The starting design was a nanobody that sat against a YlxR family protein from Thermodesulfobacteriota, mainly through CDR2 and CDR3. All structures and binding outcomes here were computed, not measured. Numbering is sequential along each chain, not by an antibody scheme.

Target sequence: MQKRLKKETGKISKIQPVRTCIVCRRQFVKEKLQRYVWNFDTENVVLDSRQNMAGRGAYCCMDEKCEQMFLTGRQRWKRAFRLN

Starting nanobody: QVQLVESGGGLVQAGGSLRLSCAVSGRTSSVKSVGWFRQAPGKEREFVAGILWEYGVTYVADSAKGRFTISRDNAKNSVYLQMDSLKPEDTALYYCAAMKNSRVYLLSRRGEYHYWGQGTQVTVSS

Backbone model:
């Protein structure tokens, strides 16, 4: 007789939070995405590794092409972080 | 073939500030990322902050968020760690390190850094 429930199965009523990669537009569970926030002092993005930093976030998946396009896409940053 | 030299360490009172510098020389075109690590006596070397050389994207450890800022000066081939609101627990030997990889999620991974400086001591007194 099983006495211990598996915690990793999750509850049927609980929805895993998903976010969209800002580059490829595919959806992933939040934990498979890298979250970035804007740093006004350095005028650049900062990796939010624990996904808990204040402010508007942008999510990018782990694909190398997506990361490269995000890190070089300053117009994308302006839209994502509501800059100007 | 890549050399890193830290400077700017010293003794400072709690609440004070220091700026560490890391001069990168040698085959600098192969350096894609620079990180700061620190090691207190009896503890493992831990990540403090990192920066992608070309893009300027940064990652700061939780213990340093809001207090430390990493930056670069490409003209001087240098990386800086501005440390504000210093606490006695920030006392450690601070190392600059470099890696050839530009992937952001690797910035905190000590094993990805193959070039290391000799370290500069930071001591924060009460």
């Amino acid at each position: 007789m099983q006495k211990r429930l598996k915690k990793e199965t999750g509850k049927i009523s609980k929805i895993q939070p998903v976010r969209t990669c800002i580059v490829c537009r595919r959806q992933f569970v939040k934990e498979k995405l890298q979250r970035y926030v804007w740093n006004f002092d350095t005028e650049n993005v900062v990796l939010d590794s624990r996904q808990n930093m204040a402010g508007r976030g942008a999510y990018c998946c782990m694909d190398e092409k997506c990361e490269q396009m995000f890190l070089t896409g300053r117009q994308r940053w302006k839209r994502a972080f509501r800059l100007n | 073939q890549v050399q890193l030299v830290e400077s700017g360490g010293g003794l400072v009172q709690a609440g004070g500030s220091l700026r560490l510098s890391c001069a990168v020389s040698g085959r600098t075109s192969s350096v894609k990322s620079v990180g700061w690590f620190r090691q207190a006596p009896g503890k493992e070397r831990e990540f403090v902050a990192g920066i992608l050389w070309e893009y300027g994207v940064t990652y700061v450890a939780d213990s340093a968020k809001g207090r430390f800022t990493i930056s670069r000066d490409n003209a001087k081939n240098s990386v800086y760690l501005q440390m504000d609101s210093l606490k006695p627990e920030d006392t450690a030997l601070y190392y600059c390190a470099a890696m050839k990889n530009s992937r952001v999620y690797l910035l905190s991974r000590r094993g990805e850094y193959h070039y290391w400086g000799q370290g500069t001591q930071v001591t924060v007194s009460s």

CDR2 lay along the target's N44–L47 strand and reached its helical L71 and T72. CDR3 met the target's M62, E64 and E67, while framework D62 formed a salt bridge with target R50. Mutations were always in the nanobody, and each candidate was compared with the parent sequence, the best design up to then.

The first candidate was V57T+T58K+R103H. V57 had packed on target V45 and L71, T58 had paired backbones with target L47, and R103 had touched target M62 and E64 and salt-bridged E67. In the prediction, the combination seemed to strongly disfavor complex formation. No reliable pose emerged. Histidine is shorter than arginine and mostly uncharged, so it may have lost the salt bridge, though the other mutations could share the blame.

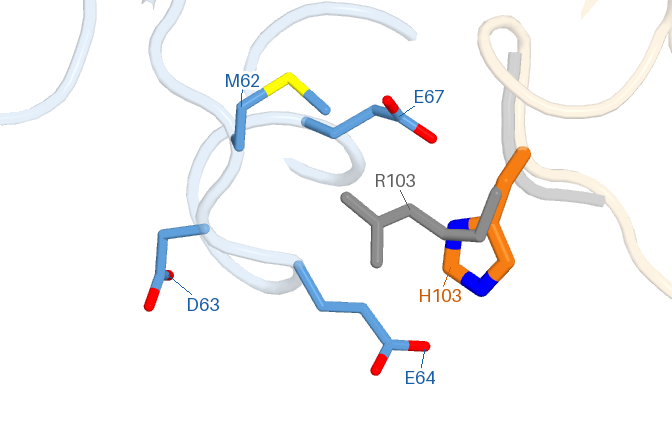
R103H overlaid on the parent's pose near target M62, E64 and E67, with the old side chain gray, the new one orange and the target blue. Each close-up shows one of several predicted models, with close polar atoms joined by dashes; a bond that most other predictions lack is treated as absent in the text.

G56D+R103Y changed the same arginine and a glycine whose backbone hydrogen-bonded to target N44. I'd call it a heavy loser for predicted binding. The complex could not be placed with confidence. Removing a positive charge and adding a negative one plausibly suited this acidic surface poorly.

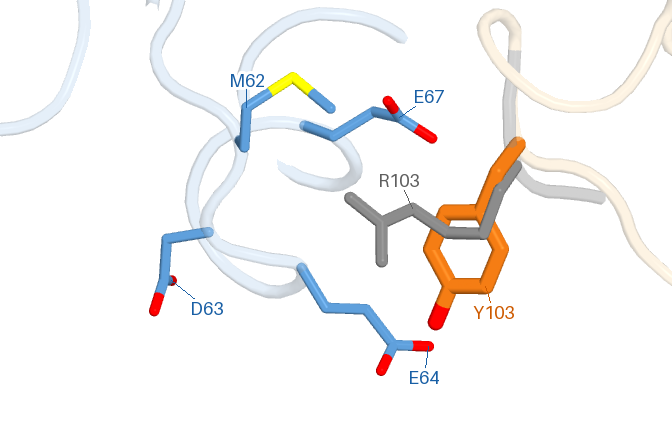
R103Y overlaid on the parent's pose beside target M62, D63, E64 and E67.

Y55Q+V57S replaced two CDR2 residues that packed on target L71, with Y55 also touching target T72 and N44, and V57 touching V45. This candidate was predicted to bind much less tightly than the parent sequence. Its pose was uncertain, perhaps because two polar side chains covered the hydrophobic patch poorly.

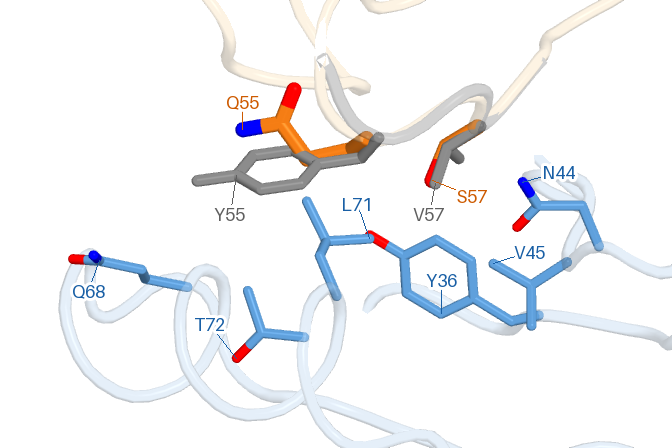
Y55Q+V57S overlaid on the parent's pose near target V45, L71 and T72.

V104F altered a CDR3 valine that nestled among target L47, E67 and L71, its backbone hydrogen-bonded to E67. The variant probably bound less strongly, going by the model. No dependable pose was found, and the ring may have been too large for the valine's space.

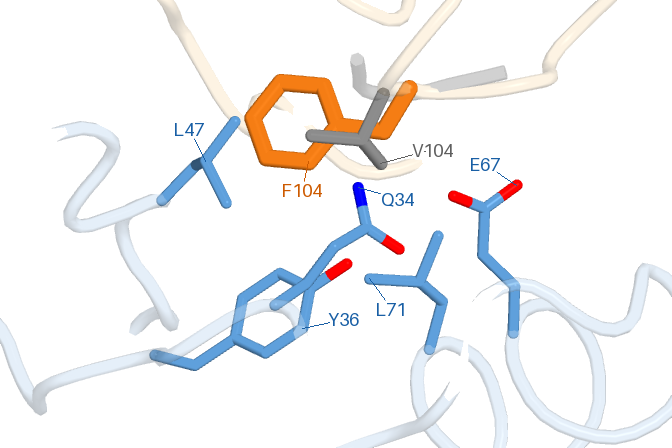
V104F with target Y36, L47, E67 and L71.

Y59N replaced a tyrosine that lay against target L47 and S49 and hydrogen-bonded to S49. The mutation seemed to favor the modelled complex, and the candidate became the parent sequence. N59 touched only L47, while nanobody V104 gained packing on target Y36. A small resettling may have helped, but the contacts did not clearly explain the gain.

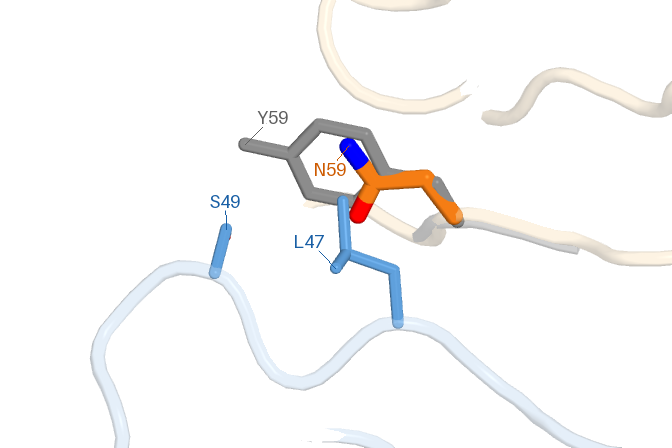
Y59N beside target L47 and S49.

G56V+V104A+Y105L changed the glycine bonded to target N44, the valine among target Y36, L47, E67 and L71, and a tyrosine resting on target M62. For predicted binding, this one lost by a wide margin. The backbone bonds at 56 and 104 survived, L105 touched target Q34 and M62, and the framework gained hydrogen bonds to target N52. However, A104 had none of the valine's packing, a likely cost. Together with V104F, this suggested a close size requirement at 104.

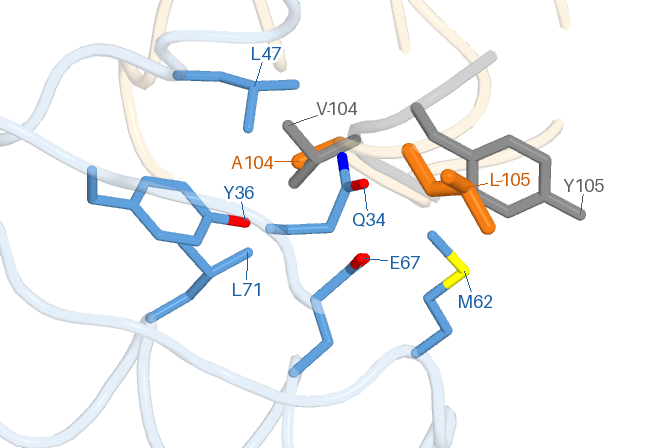
V104A+Y105L among target Q34, Y36, L47, M62, E67 and L71.

T58V+Y105R altered the threonine paired with target L47's backbone and the tyrosine on target M62. The candidate was expected to bind more tightly, and both mutations were carried forward. V58 paired backbones with target V45 as well as L47 and packed on V46, while R105 touched target Q34 and M62. Nanobody L52, V57 and R103 gained packing on target L71, packing on W77 and a salt bridge to E64, respectively, although Y55 lost its bond to N44. Valine suits strands and may have firmed up the pairing, but neither mutation was tested alone.

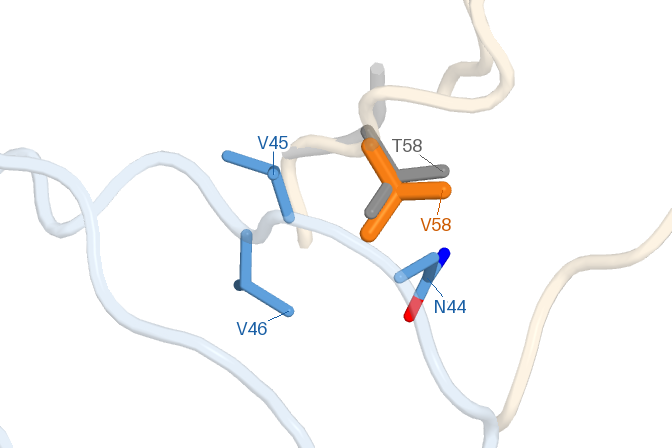
T58V alongside target N44, V45 and V46.

In W53L+Y55G+N59Y, W53 had made no steady contact, Y55 had packed on target L71 and T72 and hydrogen-bonded to Q68, and N59 had touched target L47. The variant probably bound more strongly, by the computed comparison, and became the parent sequence. L53 stayed clear and G55 only grazed the target, while the restored Y59 regained target S49. Nanobody E54 now packed on target T72 and R105 hydrogen-bonded to target Q34, though V57 lost target Y36. Glycine may have let the loop settle differently. Evidently the ring at 55 was dispensable in this combination.

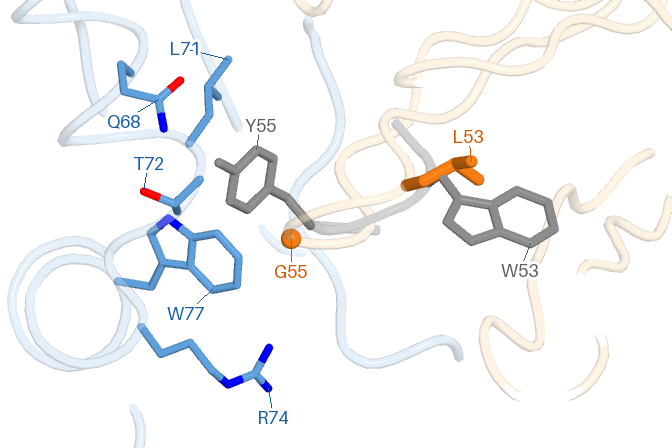
Y55G+W53L near target Q68, L71, T72, R74 and W77.

R110E+E112K+H114K rearranged charges at CDR3 positions with no steady target contact. It seemed to leave predicted complex formation about the same and was not kept. The new residues also stayed off the target, presumably too distant to matter, although nanobody R105 lost its hydrogen bond to target Q34.

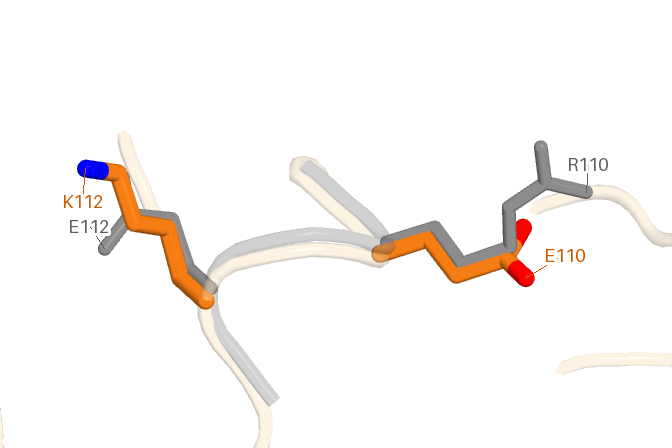
R110E+E112K, with no target residue close enough to draw.

N101S changed another CDR3 residue that made no lasting contact. I'd call it neutral for predicted binding, and the parent sequence stood. S101 made no contact either. R105's hydrogen bond to target Q34 again disappeared, suggesting that it contributed little.

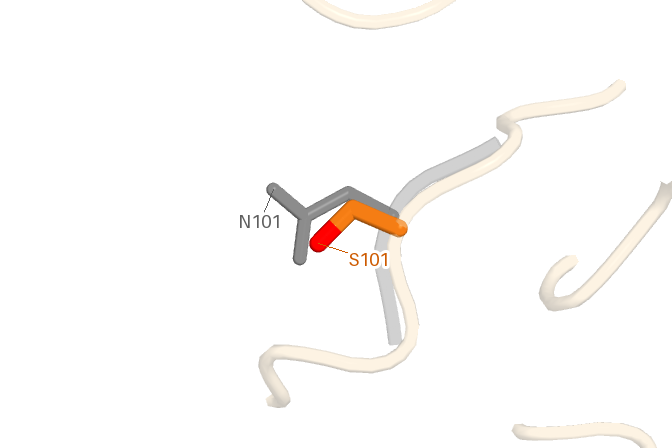
N101S, with no target residue near enough to show.

E54Y+R105E replaced the glutamate on target T72 and the arginine against target Q34 and M62. The candidate was predicted to bind far less tightly. No trustworthy pose resulted. A negative charge at 105 might have been repelled by target E67, but the bulk added at 54 could also have interfered.

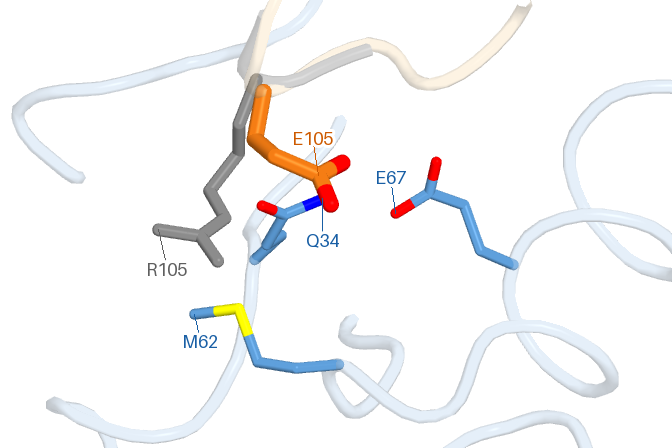
R105E overlaid on the parent's pose near target Q34, M62 and E67.

S33G+L106E+S108A changed one CDR1 and two CDR3 residues, none in steady contact with the target. The prediction was that it probably bound more strongly, and it became the parent sequence. The new residues made no steady contacts either. Nanobody V57 regained target Y36, while Y59 lost its hydrogen bond to target S49. An effect on loop shape was possible, but the contacts left the gain unexplained.

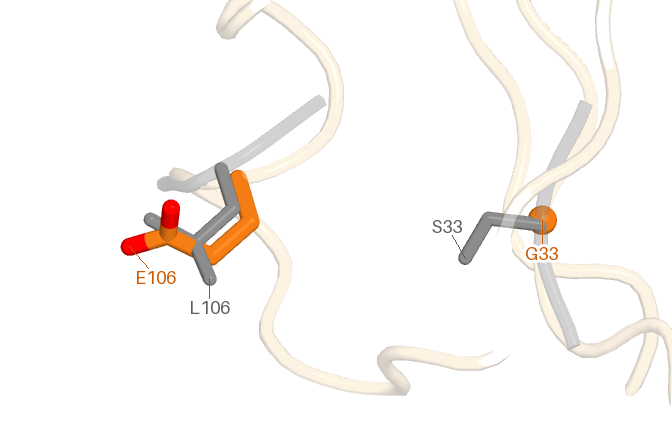
S33G+L106E, with no target residue within drawing range.

G56R+V57F+R103T changed the glycine at target N44, the valine among target Y36, V45, L71 and W77, and the arginine salt-bridged to target E67. It seemed to strongly disfavor the modelled complex. The pose shifted, with R56 bonding to the backbones of target E43 and V45, and F57 reaching target F70 but leaving Y36. T103 scarcely reached E67, and nanobody L52, E54 and V104 all lost packing. Extra bulk in CDR2 and the missing salt bridge probably outweighed the new contacts.

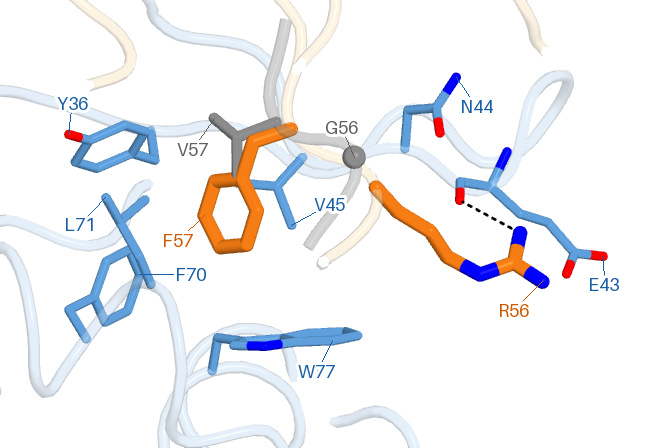
V57F+G56R among target E43, N44, V45, F70, L71 and W77.

L52F+V57M+R103Y enlarged two residues that packed on target L71 and replaced the arginine facing target E64 and E67. I'd count it a large loss for predicted binding. The model settled on no reliable pose. Crowding around L71, the lost charge, or both could have been responsible.

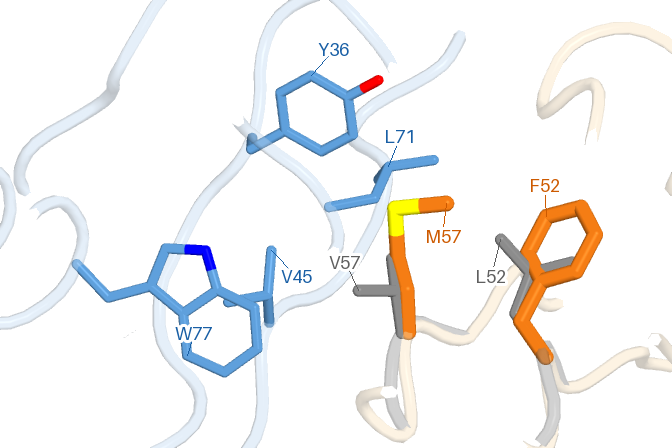
V57M+L52F overlaid on the parent's pose near target Y36, V45, L71 and W77.

G111E added a charge at a CDR3 position without steady target contact. It was expected to bind about as tightly as the parent sequence and was not adopted. E111 also stayed off the interface, which likely explained the indifference.

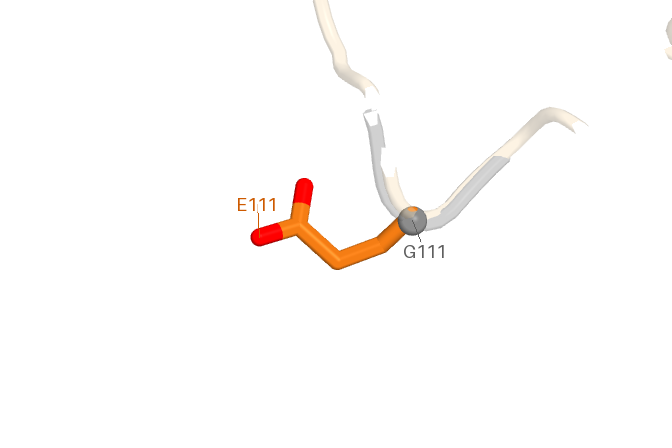
G111E, with no target residue close enough to appear.

Y59S+S102D+R103Y changed the tyrosine on target L47 and S49, a serine brushing target E67, Q68 and L71, and the salt-bridging arginine. According to the model, it probably bound much less strongly. Its placement was unresolved. Adding aspartate while removing arginine plausibly set the loop against the target's glutamates.

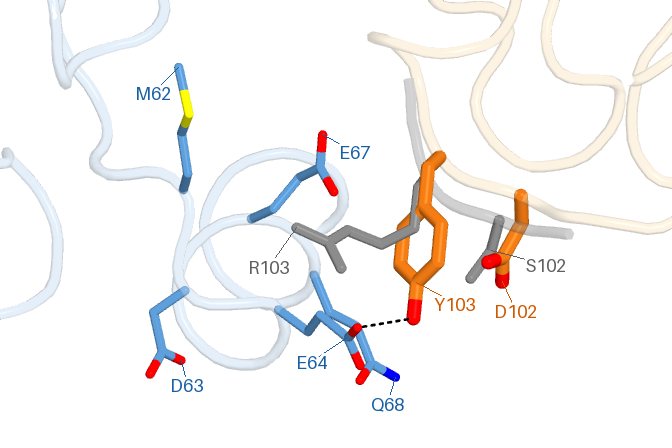
R103Y+S102D overlaid on the parent's pose near target E64, E67 and Q68.

The best design overall came from the S33G+L106E+S108A candidate and also carried W53L, Y55G, T58V and Y105R. It had a confidently modelled interface and was predicted to bind far better than the start.

Final nanobody: QVQLVESGGGLVQAGGSLRLSCAVSGRTSSVKGVGWFRQAPGKEREFVAGILLEGGVVYVADSAKGRFTISRDNAKNSVYLQMDSLKPEDTALYYCAAMKNSRVRELARRGEYHYWGQGTQVTVSS

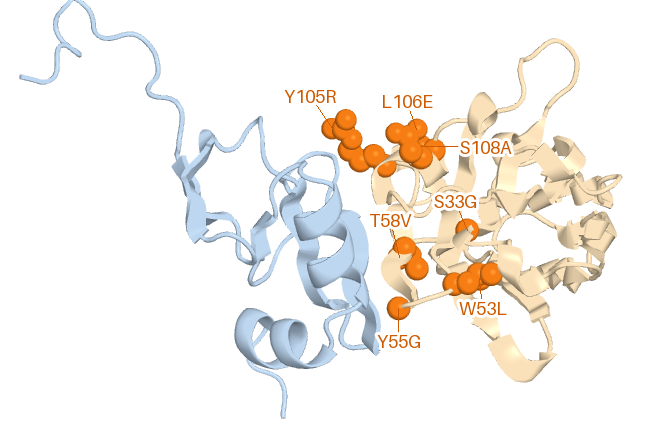
The final complex, with the target pale blue, the nanobody pale orange and side chains that differ from the start as orange spheres.

Against this target, the predictions favored a CDR2 backbone paired with the target's V45–L47 strand, with glycine at nanobody 56 and valine at 58. They favored compact hydrophobic side chains, nanobody L52, V57 and V104, over the patch formed by target Y36, V45, L47, L71 and W77. Charge matching came from nanobody R103 against target E64 and E67, and nanobody D62 against target R50. Every candidate lacking R103 fared far worse, though each carried other mutations too. Arginine at nanobody 105 was accommodated beside target Q34, 59 accepted tyrosine or asparagine, and the changes tried at 101, 110–112 and 114 mattered little. The predictions argued against a ring at 104 and, from combined mutations only, against alanine there, polar or bulkier residues at 57, and acidic residues at 56, 102 or 105.